Q: What is the target, and where does the binder sit?

A: It is a probable 2-phosphosulfolactate phosphatase from Bacteroidota, possibly one domain of it. The binder, a nanobody, covers a patch of helices and loops mixing aromatic and charged side chains. All structures and binding outcomes here are computed, not measured.

Q: These are the sequences, numbered sequentially rather than by an antibody scheme.

Target: MKTVEVCLSPKLYSEKLTEGGFITVITDIFRATTSVVAALDYGIKAILPVADLERARGLKRQGYVVAAEREGIKLDFADIGNSATEFFHPELIGKTIAYSTTNGVKAINMSSDAQEVLLGAFMNLSAVAERLSKKEESVVIFCSGWKNKVNLEDTLFAGALATLMTEKYGYTTNCDSAHLAMDLWQIARNDLFSYIEKSSHRHRLAHVISKELVEYTFTLDSSKMVPVFRGGLLVAGD

Starting nanobody: DVQLQESGGGLVQAGGSLRLSCAASGSTSEIEMMGWWRQAPGKEREFVARIYDVDNIFLADSVKGRFTISIDSAENTLALQMNRLKPEDTAVYYCFAISERFYWGQGTQVTVSS

The two are predicted to dock like this:
Amino acid sequence: MKTVEVCLSPKLYSEKLTEGGFITVITDIFRATTSVVAALDYGIKAILPVADLERARGLKRQGYVVAAEREGIKLDFADIGNSATEFFHPELIGKTIAYSTTNGVKAINMSSDAQEVLLGAFMNLSAVAERLSKKEESVVIFCSGWKNKVNLEDTLFAGALATLMTEKYGYTTNCDSAHLAMDLWQIARNDLFSYIEKSSHRHRLAHVISKELVEYTFTLDSSKMVPVFRGGLLVAGD
Amino acid sequence: DVQLQESGGGLVQAGGSLRLSCAASGSTSEIEMMGWWRQAPGKEREFVARIYDVDNIFLADSVKGRFTISIDSAENTLALQMNRLKPEDTAVYYCFAISERFYWGQGTQVTVSS
Repeated sequence: MKTVEVCLSPKLYSEKLTEGGFITVITDIFRATTSVVAALDYGIKAILPVADLERARGLKRQGYVVAAEREGIKLDFADIGNSATEFFHPELIGKTIAYSTTNGVKAINMSSDAQEVLLGAFMNLSAVAERLSKKEESVVIFCSGWKNKVNLEDTLFAGALATLMTEKYGYTTNCDSAHLAMDLWQIARNDLFSYIEKSSHRHRLAHVISKELVEYTFTLDSSKMVPVFRGGLLVAGD
Repeated sequence: DVQLQESGGGLVQAGGSLRLSCAASGSTSEIEMMGWWRQAPGKEREFVARIYDVDNIFLADSVKGRFTISIDSAENTLALQMNRLKPEDTAVYYCFAISERFYWGQGTQVTVSS
């Protein structure tokens, strides 16, 4: 029997109940996983996640296009910022872009025991669920959070995915974090824009997370692109 | 800046057809993607279709086979041809465009009677 589990924070991932073979879905809604899905959907070949800014600077010197921000401001050495719209340039199609993300690298490194690592965002929600349904493994949904704390937007995605996996694809769960996330999703799903105004992370980033980015972020199923971590890169899944 | 204006909505019987149009004006050379989403009363916003170019089109499963999206780049006009309409297609349809920013229209009502 295939199960779905939710880890609401990186601090909880090592305590997961799931044993044996599993697939981890990483979510970092504001902004990393949303941006990676958008970039690969547009036609970028791969994303190289980088946590360390000196490493990112080195990749720039090696000729990579680099996406990097500090507190919402593009860094002087970087070519573009971290928001999804930064990737909609035809000259970037077919390239590998180094993307600065501390939380994303942390989540990927912590997921080394998973059979497969996928990235989830609201725009590829159903595509992620469908890909998972074709696999034999159970599912762990990894909420990246912020500074190891739970955040609302990652929890809402986890609830949406867990709801879809249990109600449509017959997965089960004995994980209270999954029940909590699914209940939160039921509360919020009919008016996500109003609900997400509560997000502490949105308030911390209010100067860089535009209304338009929020609307894009919470538009469900606008892509079938499912990024997978393979060979050190985030690439299109088959 | 880009301005988007939808047209072509209306009342139609189930099984019928409608063609929506979205005219883009302003800084249109910067647009990389256009598309449609819709929202019915009491439901979350639903993606319908998007187009990067004639070779890169994506339609939601709920409309695949019934709807066709196209763009006239000479006129900067997006079209959505909606065939075999069903009551569940009833919604306000919004045009959107993406460049370095997101733009959306004010919507056009489509009502499908049974």

What does phenylalanine 102 to methionine do?

A: Phe102, in the binder's CDR3, rests against the target's Thr85, Glu212, Leu213 and Tyr216. The mutation is a predicted loss. The variant has no reliable placement, so contacts cannot explain it.

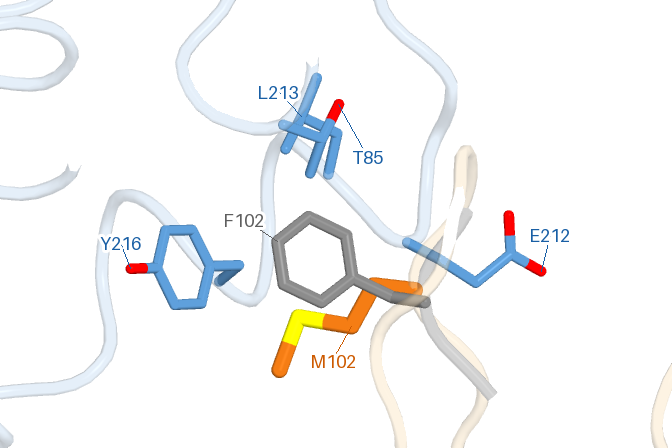
Phenylalanine 102 to methionine near Thr85, Glu212, Leu213 and Tyr216, with the old side chain gray, the new orange and target residues blue. Dashes in these pictures mark polar contacts in a single prediction; a bond that most other predictions lack is treated as absent in the text.

Q: And phenylalanine 58 to glutamate?

A: This CDR2 ring lies along the target's Ser222, Ser223 and Lys224. A loss is predicted, with the binding mode uncertain. A carboxylate may be a poor substitute for a broad face covering that loop.

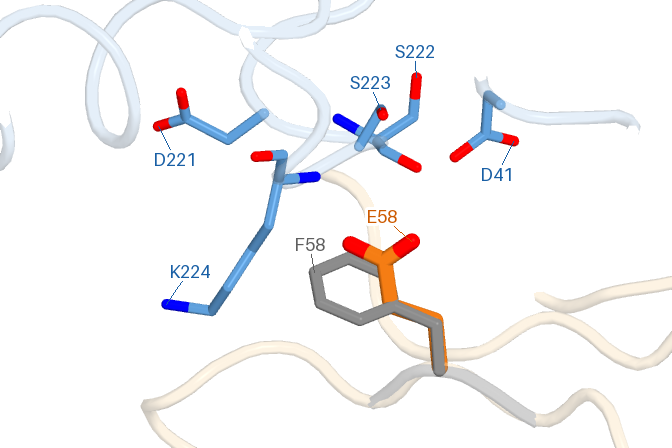
Phenylalanine 58 to glutamate, overlaid on the earlier pose, near target Asp41 and Asp221 through Lys224.

Q: What about tyrosine 52 to phenylalanine?

A: Tyr52, in CDR2, hydrogen-bonds to the target's Asp41 and touches its Tyr42 and Phe88. The result is a predicted loss, without a dependable pose. Only the hydroxyl is removed, suggesting its bond to Asp41 matters.

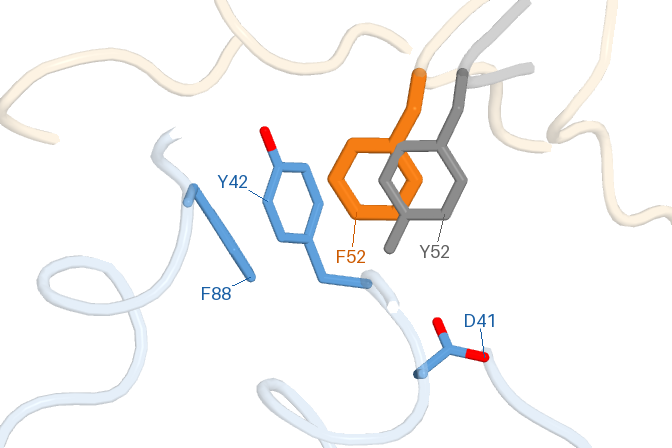
Tyrosine 52 to phenylalanine beside target Asp41, Tyr42 and Phe88.

Q: Arginine 50 to tyrosine, with isoleucine 98 to proline?

A: Arg50, in CDR2, forms a salt bridge with the target's Asp41, while Ile98, in CDR3, contacts target Phe88 and Tyr216. Together they give a predicted loss and no clear docking. Either the missing charge or proline's backbone constraint could be responsible.

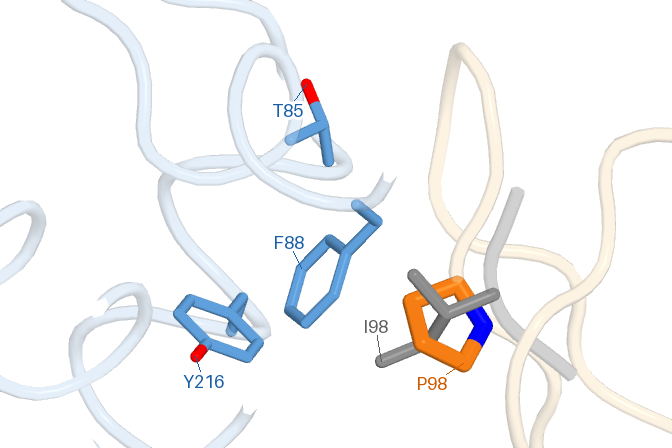
Isoleucine 98 to proline, overlaid on the earlier pose, near target Thr85, Phe88 and Tyr216.

Q: Arginine 50 to lysine, with glutamate 100 to threonine?

A: Arg50 pairs with the target's Asp41, and Glu100, in CDR3, makes a backbone hydrogen bond to target Thr85. This variant is a predicted loss, its position unresolved. Lysine keeps the charge and threonine keeps the backbone, so the cause is unclear.

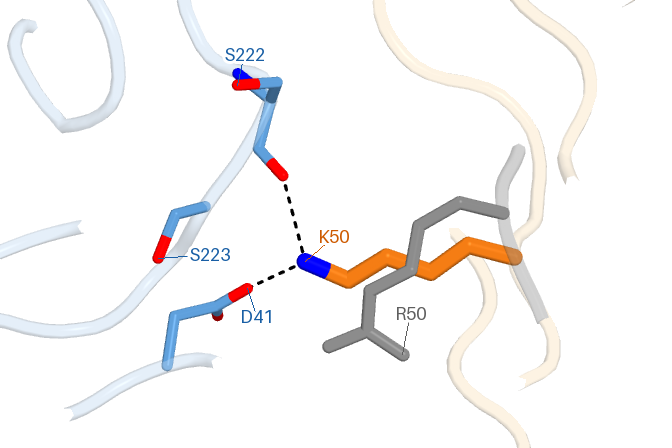
Arginine 50 to lysine near target Asp41, Ser222 and Ser223.

Q: Arginine 50 to aspartate, with tyrosine 52 to leucine?

A: Both original residues engage the target's Asp41. The prediction is a loss, with no trustworthy pose. Plausibly Asp41 is left without either partner and faces another negative charge.

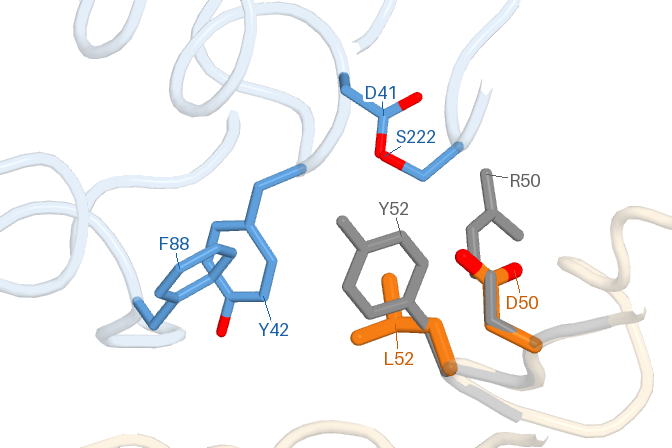
Tyrosine 52 to leucine and arginine 50 to aspartate, overlaid on the earlier pose, near target Asp41, Tyr42, Phe88 and Ser222.

Q: And arginine 50 to tyrosine alone?

A: Replacing this salt-bridge partner of target Asp41 brings a predicted loss and an uncertain placement. It does so without the proline, probably because a neutral ring cannot balance the carboxylate.

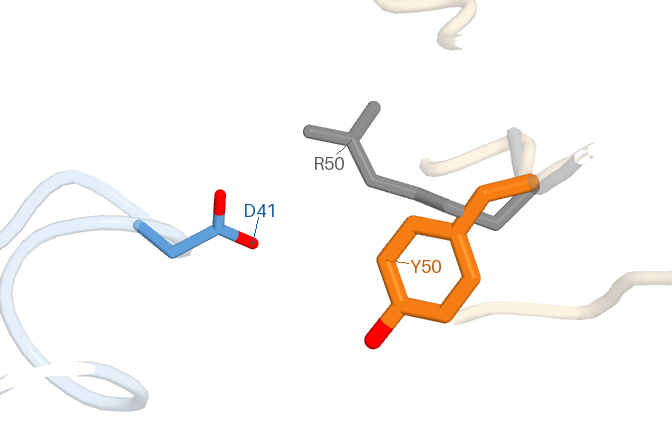
Arginine 50 to tyrosine, overlaid on the earlier pose, beside target Asp41.

Q: What about arginine 101 to tryptophan?

A: Arg101, in CDR3, has no lasting contact with the target. The mutation is a predicted loss, and the variant settles into no convincing pose. The contacts offer no explanation. The starting sequence remains the working design.

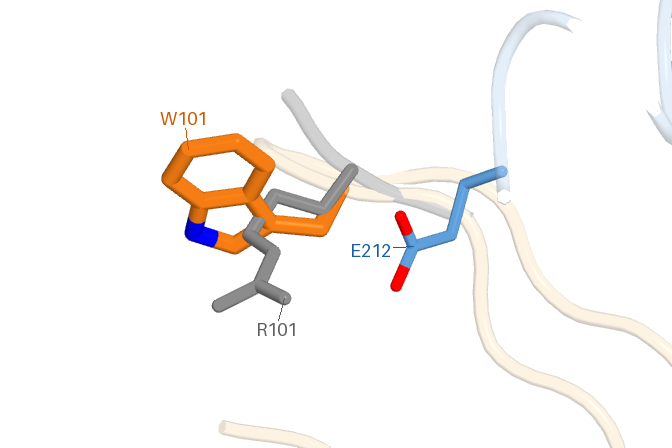
Arginine 101 to tryptophan, overlaid on the earlier pose, near target Glu212.

Q: Glutamate 32 to lysine?

A: Glu32, in CDR1, hydrogen-bonds to the target's Tyr42 and touches its Phe88 and Pro90. A large predicted gain makes this variant the working design. Lys32 keeps only the Phe88 contact, and the binder's Glu100 loses its bond to target Thr85, so contacts do not account for the gain. Positive charge may simply suit a site with several acidic residues.

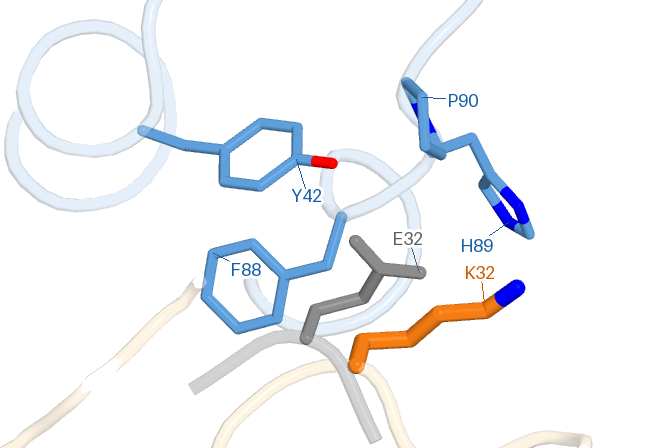
Glutamate 32 to lysine near target Tyr42, Phe88, His89 and Pro90.

Q: With Lys32 present, what does phenylalanine 102 to methionine do?

A: Phe102 still meets the target's Thr85, Glu212, Leu213 and Tyr216. The prediction is essentially unchanged, and the mutation is not kept. Met102 touches just Glu212 and Tyr216, while the binder's Met33 now reaches Tyr216, perhaps compensating.

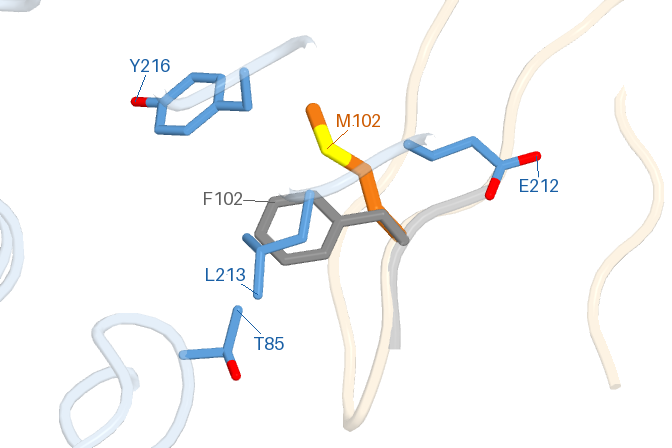
Phenylalanine 102 to methionine among target Thr85, Glu212, Leu213 and Tyr216.

Q: And arginine 50 to lysine by itself?

A: Arg50 holds its salt bridge to target Asp41. The swap is predicted to be about neutral, so the working design stands. Lys50 preserves the bridge and hydrogen-bonds to the backbone of target Ser222, and the binder's Trp37 picks up target Tyr216. In this background, either positive side chain seems to serve.

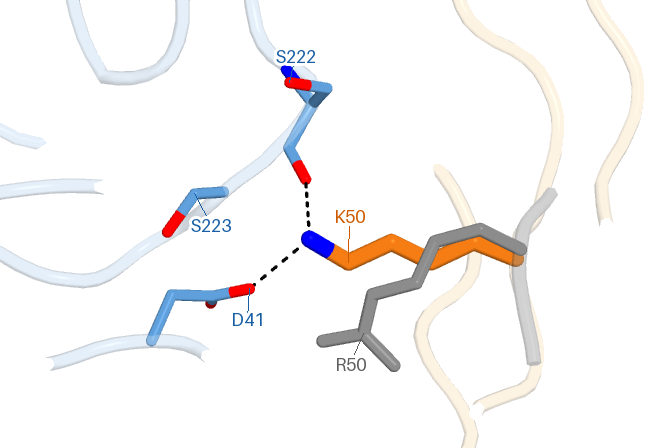
Arginine 50 to lysine beside target Asp41, Ser222 and Ser223.

Q: Arginine 50 to lysine, with aspartate 55 to glycine?

A: Arg50 pairs with target Asp41, whereas Asp55, also in CDR2, makes no steady target contact. The pair yields a predicted gain, and both are carried forward. Lys50 bonds as before and Gly55 stays clear of the target, but the binder's Asp53 now hydrogen-bonds to target Tyr42, and its Val54 meets target Pro90 and Ile93. Since lysine alone is neutral, glycine probably makes the difference, perhaps by letting the loop bend closer.

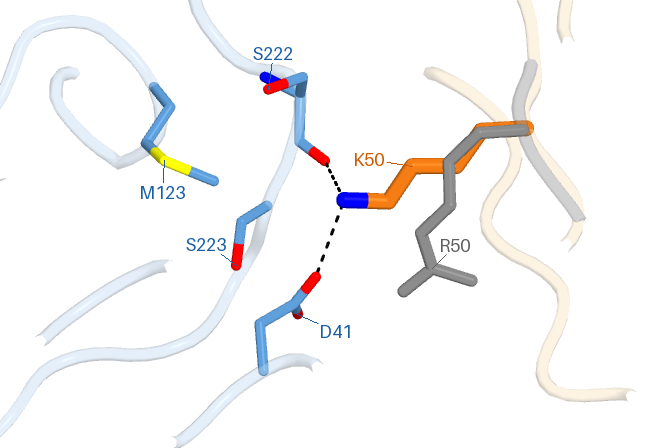
Arginine 50 to lysine near target Asp41, Met123, Ser222 and Ser223.

Q: Tyrosine 52 to leucine, with phenylalanine 58 to aspartate?

A: Tyr52 bonds to the target's Asp41 and nestles against its Tyr42 and Phe88, while Phe58 covers target Ser222 through Lys224. The predicted loss is large. Leu52 only grazes Asp41 and Tyr42, and Asp58 puts a negative charge near Asp41. Lost aromatic contact and repulsion probably both contribute, though their shares are unknown.

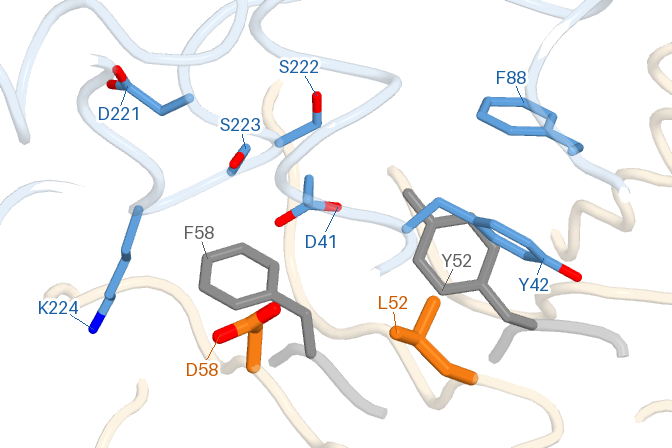
Tyrosine 52 to leucine and phenylalanine 58 to aspartate near target Asp41, Tyr42, Phe88 and Asp221 through Lys224.

Q: What does phenylalanine 102 to methionine do alongside Lys32, Lys50 and Gly55?

A: The ring again contacts the target's Thr85, Glu212, Leu213 and Tyr216. Here the mutation is a predicted gain and joins the working design. Met102 retains Glu212 and Tyr216. The binder's Phe47 and Phe96 gain target Thr219 and Tyr216 respectively, while its Trp104 leaves target Glu215. A slimmer side chain may let neighbors settle, but evidently only in some backgrounds.

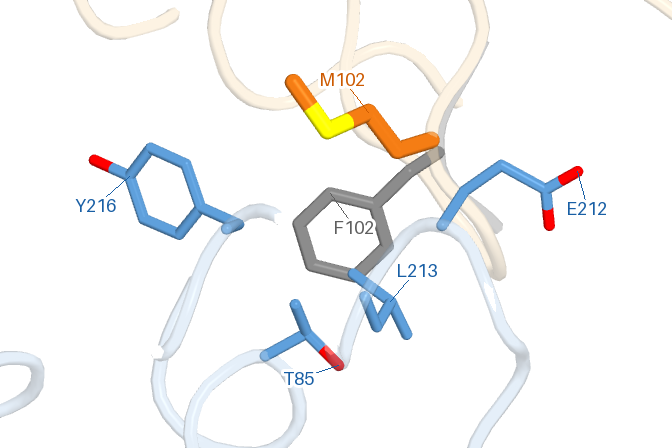
Phenylalanine 102 to methionine beside target Thr85, Glu212, Leu213 and Tyr216.

Q: And methionine 102 to tyrosine?

A: Met102 lies against the target's Glu212 and Tyr216. Tyrosine gives a predicted loss and is dropped. It regains target Thr85 and Leu213, and the binder's Ile98 adds target Thr85 and Phe88. However, the binder's Met33 loses target Phe88 and Tyr216, and its Phe47 trades target Thr219 for Asp221. The ring may improve its own fit at the expense of other residues.

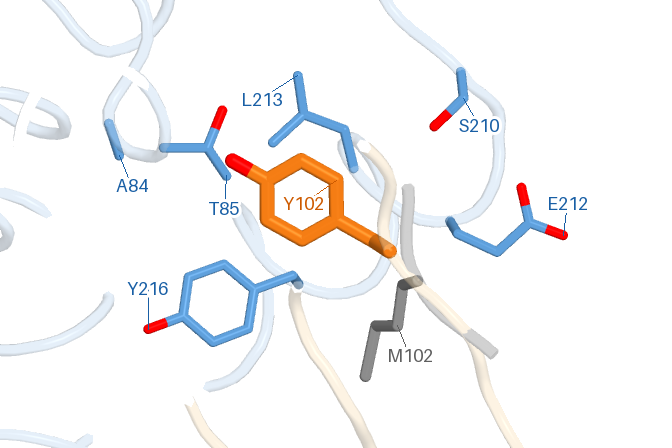
Methionine 102 to tyrosine near target Ala84, Thr85, Ser210, Glu212, Leu213 and Tyr216.

Q: Which design is best overall?

A: The one carrying Lys32, Lys50, Gly55 and Met102, a large predicted gain over the start, with a confidently modelled interface.

Final nanobody: DVQLQESGGGLVQAGGSLRLSCAASGSTSEIKMMGWWRQAPGKEREFVAKIYDVGNIFLADSVKGRFTISIDSAENTLALQMNRLKPEDTAVYYCFAISERMYWGQGTQVTVSS

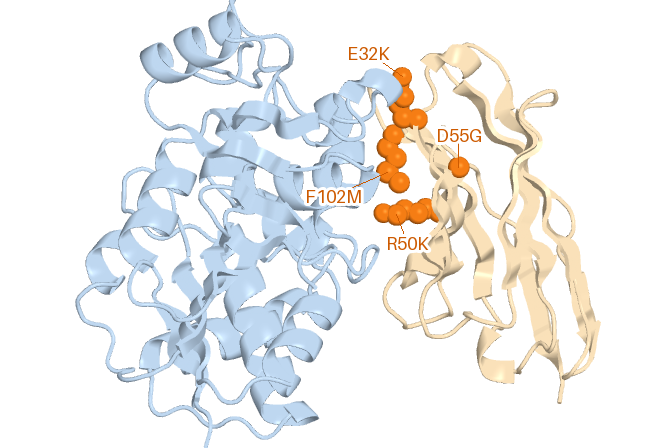
The final complex, target pale blue and binder pale orange, with side chains that differ from the start as orange spheres.

Q: What does this target want from a binder?

A: The predictions favor a positive side chain at binder position 50 and tyrosine at 52, both engaging the target's Asp41, with phenylalanine at 58 along the target's Ser222 loop. They prefer lysine to glutamate at 32, and glycine at 55, which appears to help CDR2 reach target Tyr42, Pro90 and Ile93.

The target's Tyr216 gathers hydrophobic binder residues: Met33, Trp37, Phe96, Ile98 and Met102. Methionine at 102 is favored only once the other mutations are present. The framework's Glu44, Arg45 and Asp61 form modelled salt bridges with target Arg189, Glu215 and Lys224 respectively, though no variant tests them.

The predictions disfavor acids near the target's Asp41, removing the charge at binder position 50 or the hydroxyl at 52, tryptophan at 101 and tyrosine at 102.